# Mutating a nanobody against the ribonuclease P protein

The target is the protein component of ribonuclease P from Gammaproteobacteria.

Target sequence: MERPVPGQGYGFPRSHRLASPVEFRFVFEDACRSSDSWLTVLARPNSLAHPRLGLALSRKQIRKAVDRNRIKRLVRESFRLRQAQLGTIDYVVMARTPATSVNSAVLLRALEKHWLILTRRCSGSSSP

Starting nanobody, numbered sequentially along the chain: EVQLVESGGGLVQAGGSLRLSCVASGINPDLYYMAWYRQPPGNERDWVATILDEETYYADSVKGRFTVSRDNAKNTLYLQMNSLEPEDTATYYCWDISDDIWGQGTLVTVSS

Modelled complex:
């Protein structure tokens, strides 16, 4: 059972998740992109008061459920802890096969870099 | 590095059908994070469809008429276009989202 940390404002409630086809389509229509050897992140400014996160991990590229669950946990943790700095932007995170063999600290640093790039790039696009 | 080549475009009458192909080549190509875009004459590129692994997403203007599919054995992404309308006239591009690689495009012209 996934639970937010009580009283700290770092939860990951359903309102902060992209899960439906319509929510993913929204991002795909006009996204900013940031990518490296491990991760590809798409982002689009939304009209909400908070960011949202969707995960799209290929079962073919990342065959083992344990590997997919590890990456999902790391992405969700990073997103959850950085919400105040992520703007009002929807993000879709995809992972490439090399992400399964790189340590967690490297993935978290990569995520931080992607968050920074996209919050600046997408905010600039929607509000020149 | 992966290279993408689209084909299957041409002239078709309104109401007709076409199937576009996007063939990926290079060392170890994969087609799990792919999209189709189109550029109508004199306009910007518009999103058409995205495939992420087994999940597909479509623009409202093509939903129900267009279908994306993938044949990994042939390293080919397909766009089946049915019930074509003159507004579907465009150069169609496939896009490898992960590597940011675009094909050269294939022209589709739909006459009334």
């Amino acid at each position: 059972m996934e639970r937010p940390v009580p009283g700290q404002g770092y939860g990951f409630p359903r309102s902060h998740r992209l899960a439906s086809p319509v929510e993913f389509r929204f991002v795909f229509e006009d996204a900013c992109r940031s990518s490296d050897s491990w991760l590809t992140v798409l982002a689009r400014p939304n009209s909400l008061a908070h960011p949202r996160l969707g995960l799209a991990l290929s079962r073919k590229q990342i065959r083992k459920a344990v590997d997919r669950n590890r990456i999902k946990r790391l992405v969700r943790e990073s997103f959850r802890l950085r919400q105040a700095q992520l703007g009002t932007i929807d993000y879709v995170v995809m992972a490439r096969t090399p992400a399964t063999s790189v340590n967690s600290a490297v993935l978290l640093r990569a995520l931080e870099k992607h968050w920074l790039i996209l919050t600046r790039r997408c905010s600039g696009s929607s509000s020149p | 590095e992966v290279q993408l080549v689209e084909s299957g475009g041409g002239l078709v009458q309104a109401g007709g059908s076409l199937r576009l192909s996007c063939v990926a080549s290079g060392i170890n190509p994969d087609l799990y994070y792919m999209a189709w875009y189109r550029q109508p004459p004199g306009n910007e590129r518009d999103w058409v469809a995205t495939i992420l692994d087994e999940e597909t997403y479509y623009a409202d203007s093509v939903k129900g008429r267009f279908t994306v599919s993938r044949d990994n054995a042939k390293n080919t992404l397909y766009l089946q276009m049915n019930s074509l309308e003159p507004e579907d006239t465009a150069t169609y591009y496939c896009w490898d989202i992960s590597d940011d690689i675009w094909g050269q495009g294939t022209l589709v012209t739909v006459s009334s």

All structures and effects on binding described here are computed predictions, not measurements.

## 1. Isoleucine 97 to phenylalanine

Mutating isoleucine 97 to phenylalanine in the binder's CDR3 loop is predicted to impair binding. Both residues make a backbone hydrogen bond to target Arg33 and touch target Leu42, and the ring also reaches target Met94. The added contact brings no benefit, perhaps because the ring fits less comfortably. The starting design remains the template for the next mutant.

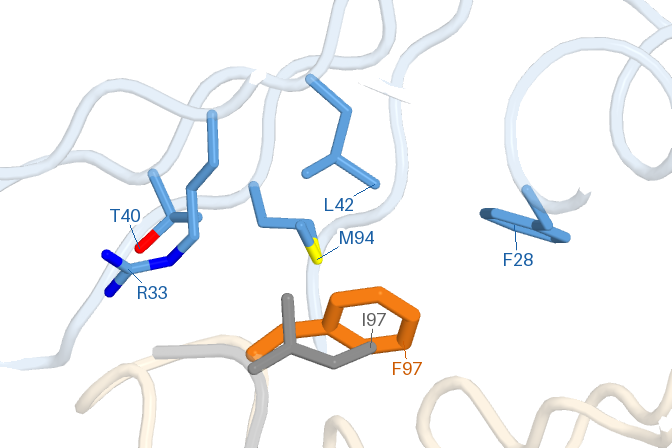
Isoleucine 97 (gray) to phenylalanine (orange), with target Phe28, Arg33, Leu42 and Met94 in blue. The close-ups each come from a single predicted structure, whose polar contacts are dashed; the description keeps to bonds found in a majority of the models.

## 2. Serine 98 to proline

Next door, serine 98 to proline is predicted to improve binding. The backbone hydrogen bonds to target Arg33 and Ser35 persist, as does contact with target Arg96. Since proline restricts the backbone, it may hold CDR3 in a suitable shape. This mutant becomes the template.

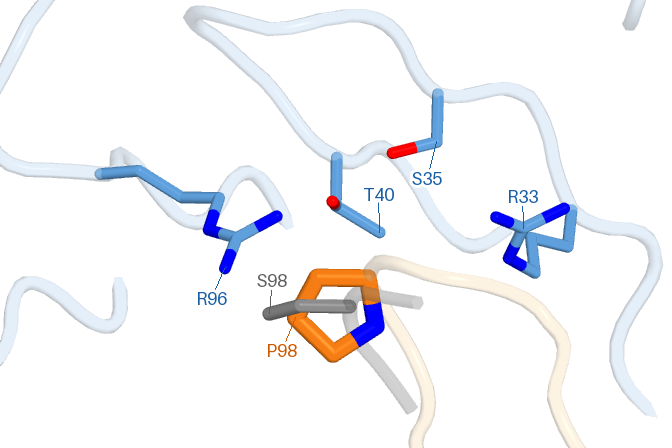
Serine 98 to proline, beside target Arg33, Ser35 and Arg96.

## 3. Aspartate 100 to asparagine

Changing aspartate 100 to asparagine in CDR3 leaves predicted binding about the same. The neutral amide gives up a salt bridge to target Arg33 but still rests against it, suggesting that this charge pair adds little. The template keeps aspartate.

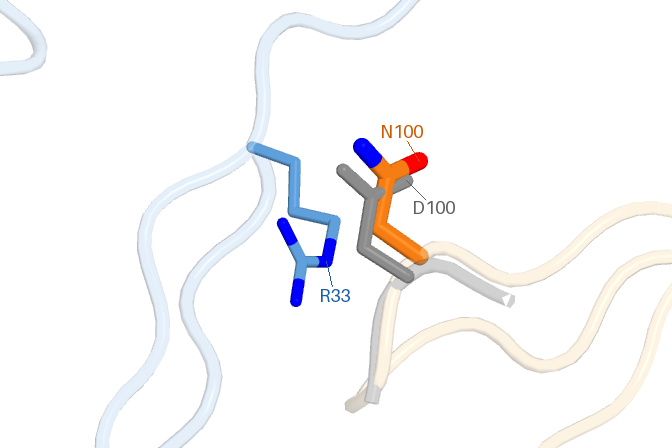
Aspartate 100 to asparagine, next to target Arg33.

## 4. Positions 32, 57 and 98

Together, tyrosine 32 to phenylalanine in CDR1, tyrosine 57 to phenylalanine in CDR2 and proline 98 to asparagine are predicted to impair binding. The rings keep their partners: target Lys60 and Gln61 for position 32, and target Pro21, Phe24 and Phe28 for position 57.

Binder Asn98 adds a hydrogen bond to target Thr40, while binder Tyr33 loses one to the backbone of target Ala95. Giving up proline's rigidity could matter, but the mutations cannot be judged separately. None is kept.

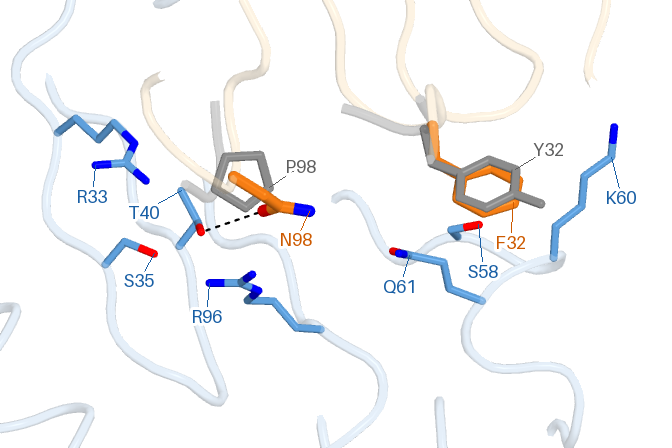
Proline 98 to asparagine and tyrosine 32 to phenylalanine, with target Arg33, Thr40, Lys60 and Gln61.

## 5. Positions 33, 53 and 97

This mutant combines tyrosine 33 to valine in CDR1, aspartate 53 to tyrosine in CDR2 and isoleucine 97 to lysine. It is predicted to impair binding severely, and the nanobody can no longer be placed reliably.

In the template, Tyr33 lies against target Ser58 and Met94, Asp53 hydrogen-bonds to target Ser58 and the Arg59 backbone, and Ile97 meets the hydrophobic target Leu42. Disturbing any of these could be costly. The template stands.

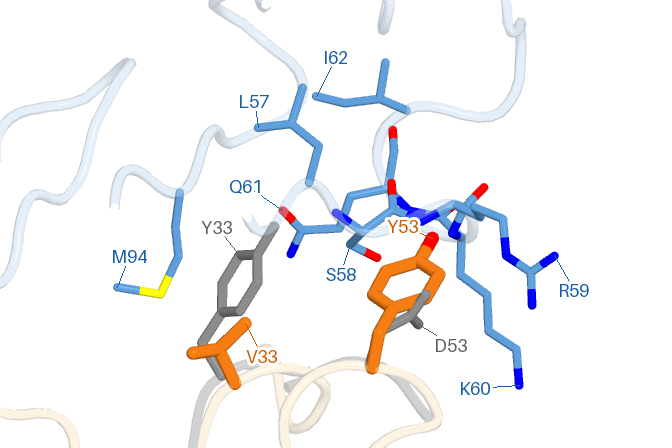
Tyrosine 33 to valine and aspartate 53 to tyrosine, with the mutant laid onto the template's pose near target Ser58, Arg59 and Met94.

## 6. Positions 32, 50 and 100

This mutant combines tyrosine 32 to aspartate, threonine 50 to leucine in CDR2 and aspartate 100 to asparagine. It is predicted to improve binding and becomes the template.

Binder Asp32 trades the old ring's packing against target Lys60 and Gln61 for a hydrogen bond to target Ser58. Binder Leu50 keeps threonine's contact with target Phe28 and extends to target Pro21, while position 100 again loses its salt bridge. The nanobody also shifts, bringing its Tyr33 against target Ala56 and Leu57.

An acid plausibly suits this basic target loop, and leucine the hydrophobic helix face, but the gain belongs to the set as a whole.

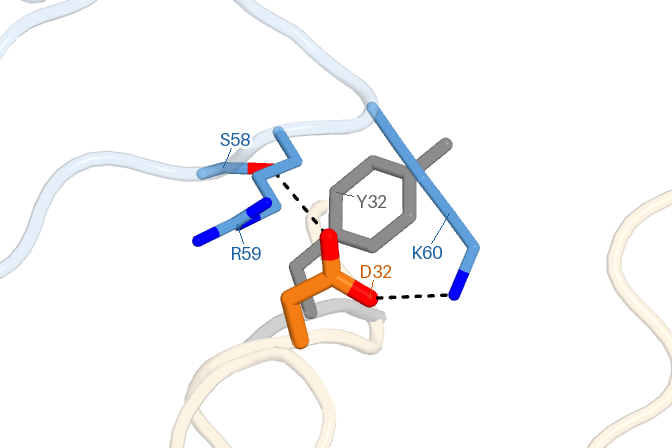
Tyrosine 32 to aspartate, with the old binder laid onto the new pose beside target Ser58, Arg59 and Lys60.

## 7. Tyrosine 33 to lysine

Tyrosine 33 to lysine is predicted to impair binding sharply. Lysine preserves the contacts with target Ala56 and Leu57, including a hydrogen bond to the Leu57 backbone, but loses target Ser58 and Met94. Binder Asp53 also loses its bond to the backbone of target Arg59. A slim, charged chain probably cannot replace the broad ring, which stays in the template.

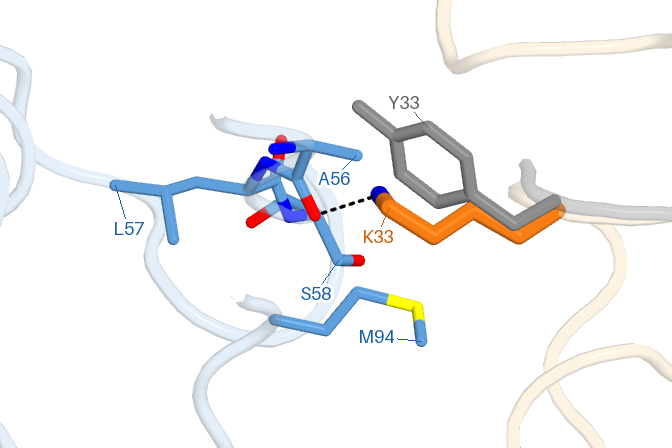
Tyrosine 33 to lysine, among target Ala56, Leu57, Ser58 and Met94.

## 8. Isoleucine 97 to proline

In CDR3, isoleucine 97 to proline is predicted to impair binding greatly. The template's isoleucine now touches target Phe28 and still bonds through its backbone to target Arg33, whereas the mutant has no dependable placement. Proline lacks a backbone NH and may distort this pairing with the target strand. Isoleucine is retained.

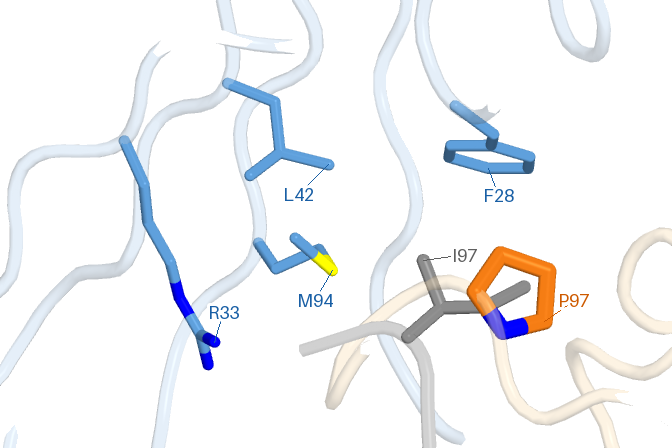
Isoleucine 97 to proline, with target Phe28, Arg33, Leu42 and Met94.

## 9. Asparagine 100 to histidine

Switching asparagine 100 to histidine is predicted to impair binding strongly, so the template is unchanged. Both side chains lean on target Arg33, and the contacts do not explain the drop.

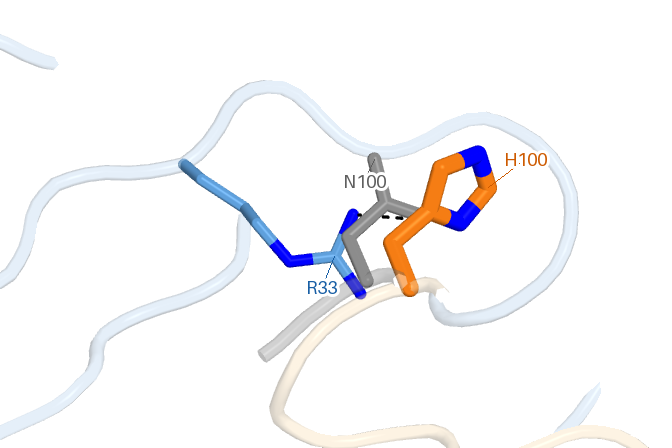
Asparagine 100 to histidine, beside target Arg33.

## 10. Aspartate 53 to tyrosine

On its own, aspartate 53 to tyrosine is predicted to impair binding severely. Aspartate engages target Arg59 through packing, a salt bridge and a hydrogen bond to its backbone. Tyrosine loses these and only grazes target Leu55, Ala56 and Leu57, while binder Pro98 loses its backbone bond to target Arg33. The ring seems ill suited to this polar site and is not kept.

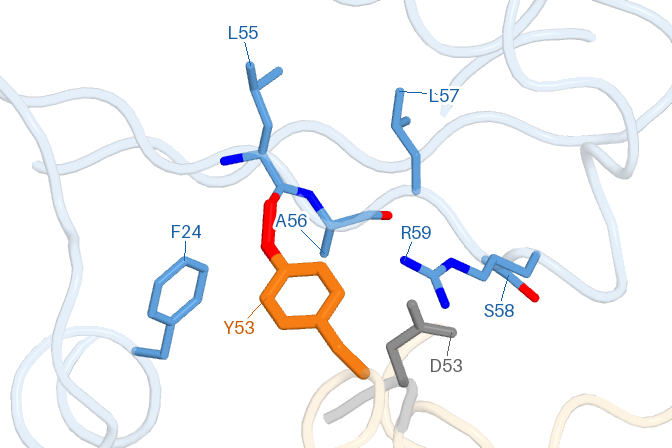
Aspartate 53 to tyrosine, near target Leu55, Ala56, Leu57 and Arg59.

## 11. Aspartate 30 to threonine

In CDR1, aspartate 30 to threonine is predicted to improve binding. Threonine stays against target Gln61 but gives up hydrogen bonds to it and to target Ser58. Meanwhile, binder Asp53 gains contact with that serine. The lost bonds were apparently dispensable, though the reason for the gain is unclear. The template now carries Thr30.

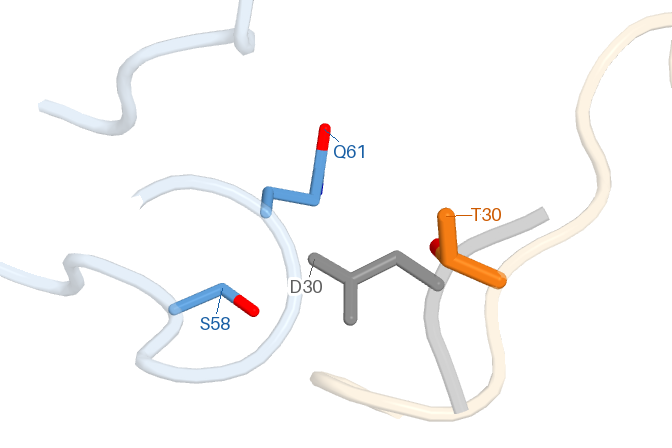
Aspartate 30 to threonine, with target Ser58 and Gln61.

## 12. Aspartate 53 to asparagine

With aspartate 53 to asparagine, predicted binding is essentially unchanged. Asparagine still touches target Arg59 and bonds to its backbone, and it swaps contact with target Ser58 for a bond to the backbone of target Leu57. Compact size and hydrogen bonding therefore seem more important here than charge. Aspartate stays in the template.

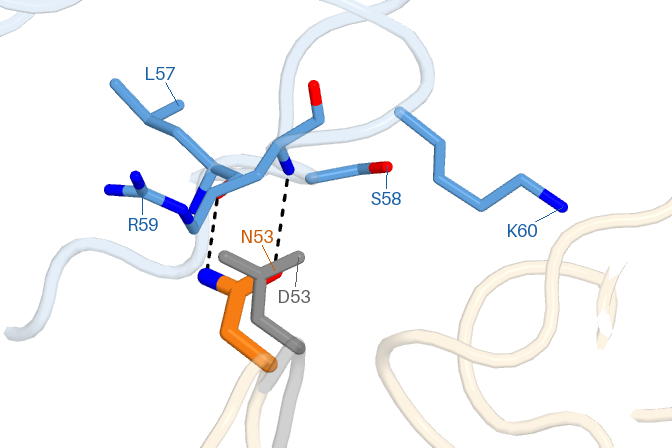
Aspartate 53 to asparagine, alongside target Leu57, Ser58 and Arg59.

## 13. Leucine 52 to tyrosine

Leucine 52 to tyrosine, in CDR2, is predicted to impair binding greatly. Tyrosine keeps leucine's contacts with target Phe24 and Phe28, reaches target Ala56 and bonds to the backbone of target Leu55. However, binder Leu50 leaves target Pro21, and binder Pro98 loses its bond to target Arg33. The larger side chain may push other contacts apart, and the mutant is set aside.

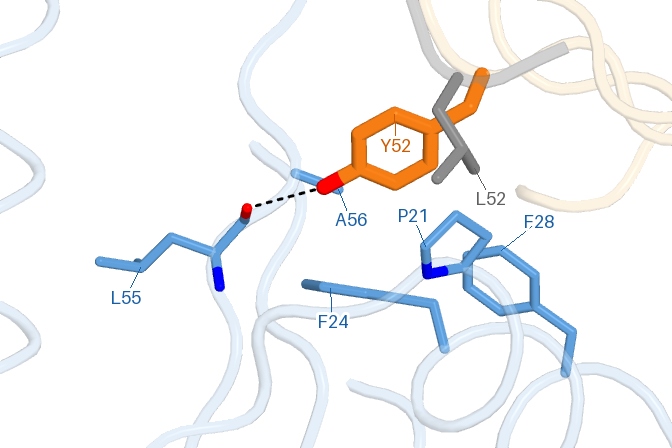
Leucine 52 to tyrosine, with target Phe24, Phe28, Leu55 and Ala56.

## 14. Positions 50, 54 and 100

Combining leucine 50 to methionine, glutamate 54 to aspartate in CDR2 and asparagine 100 to glutamate is predicted to impair binding strongly. Binder Met50 adds contact with target Arg25, and binder Glu100 forms a salt bridge to target Arg33. The shorter Asp54 keeps the salt bridge to target Arg59 but no longer lies against it, and binder Tyr33 loses packing with target Leu57. No single mutation can be blamed, and none is carried forward.

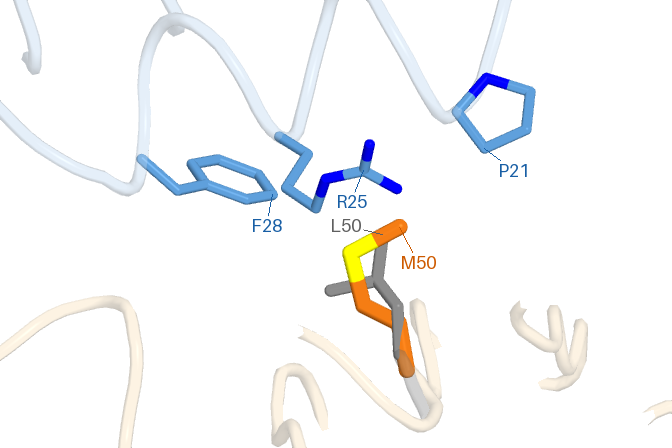
Leucine 50 to methionine, facing target Pro21, Arg25 and Phe28.

## 15. Tyrosine 57 to arginine

Mutating tyrosine 57 to arginine is predicted to impair binding. Either residue touches target Pro21, so the contacts offer no clear cause, although aromatic rings generally stack well against proline. The template keeps tyrosine.

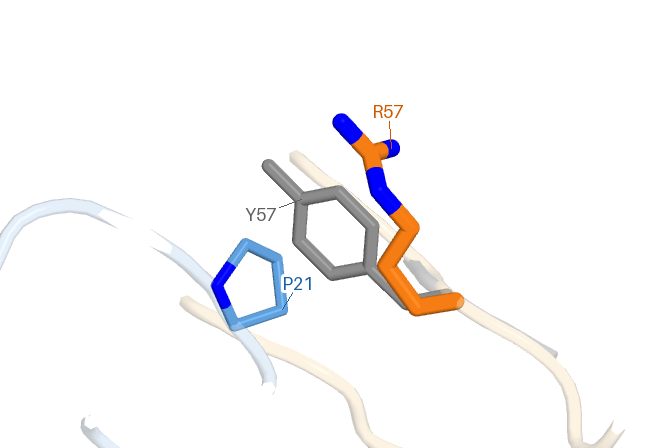
Tyrosine 57 to arginine, next to target Pro21.

## 16. Leucine 50 to proline

Leucine 50 to proline is predicted to impair binding sharply. Where leucine spans target Pro21 and Phe28, proline makes no consistent contact. Binder Asp32 also loses contact with target Lys60, and binder Pro98 its bond to target Arg33. Lost hydrophobic packing and backbone strain may both contribute. Leucine stays.

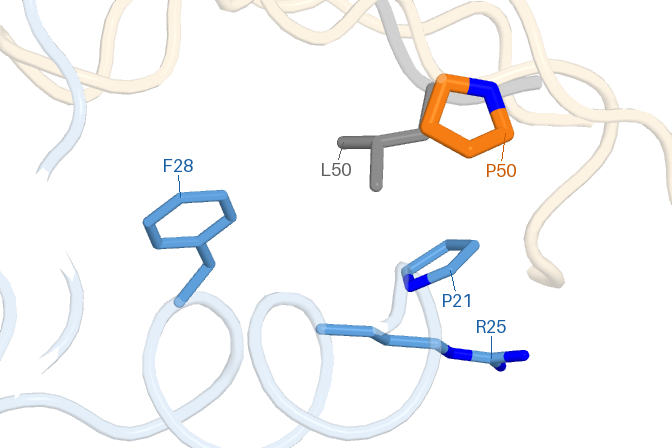
Leucine 50 to proline, with target Pro21, Arg25 and Phe28.

## 17. Aspartate 53 to tyrosine with Thr30

On the template carrying Thr30, aspartate 53 to tyrosine is again predicted to impair binding severely. This time the ring settles against target Ala56, Leu57 and Ser58, but the contact with target Arg59 and the bond to its backbone are still lost. New packing apparently cannot compensate, and the mutation is dropped.

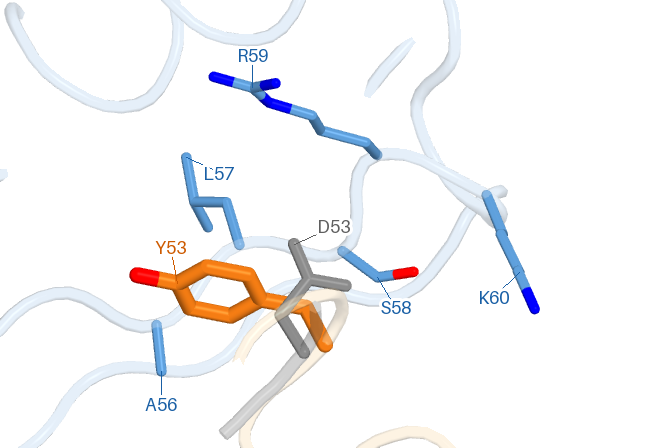
Aspartate 53 to tyrosine, beside target Ala56, Leu57, Ser58 and Arg59.

## What this target wants from a binder

The best design is mutant 11, which is predicted to bind far better than the starting nanobody. It carries aspartate 30 to threonine, tyrosine 32 to aspartate, threonine 50 to leucine, serine 98 to proline and aspartate 100 to asparagine, and its interface is modelled with confidence.

Final sequence: EVQLVESGGGLVQAGGSLRLSCVASGINPTLDYMAWYRQPPGNERDWVALILDEETYYADSVKGRFTVSRDNAKNTLYLQMNSLEPEDTATYYCWDIPDNIWGQGTLVTVSS

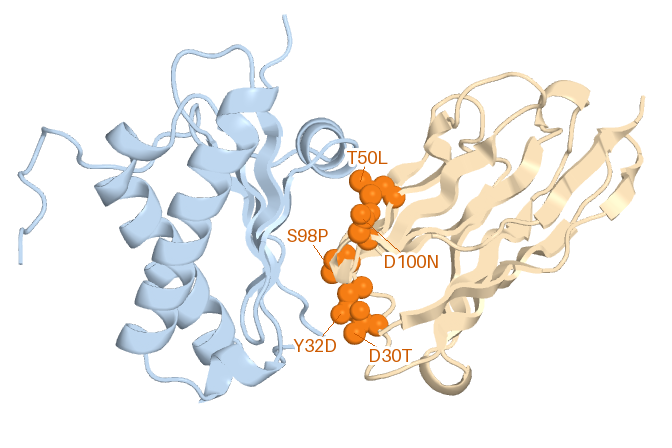
The final complex, with the target in pale blue, the binder in pale orange and side chains that differ from the start as orange spheres.

Against the target's helical patch of Pro21, Phe24 and Phe28, the predictions favor leucines at binder positions 50 and 52, with tyrosine at 57.

Along the target loop from Ala56 to Gln61, they favor the ring of binder Tyr33 and a compact hydrogen-bonding residue at 53, either aspartate or asparagine, that reaches the backbone of target Arg59. Threonine is preferred to aspartate at 30. Binder Asp32 and Glu54 complement this basic loop, although neither was tested alone.

Near target Arg33, the predictions favor binder Ile97 and Pro98, which bond to it through their backbones, with asparagine or aspartate at 100. Binder Asp99, never varied, pairs with target Arg96.

They argue against proline at binder positions 50 and 97, lysine at 33, arginine at 57, and the aromatic rings tried at 52, 53, 97 and 100. Extra contacts alone are a poor guide, since several mutants gain them while predicted binding falls.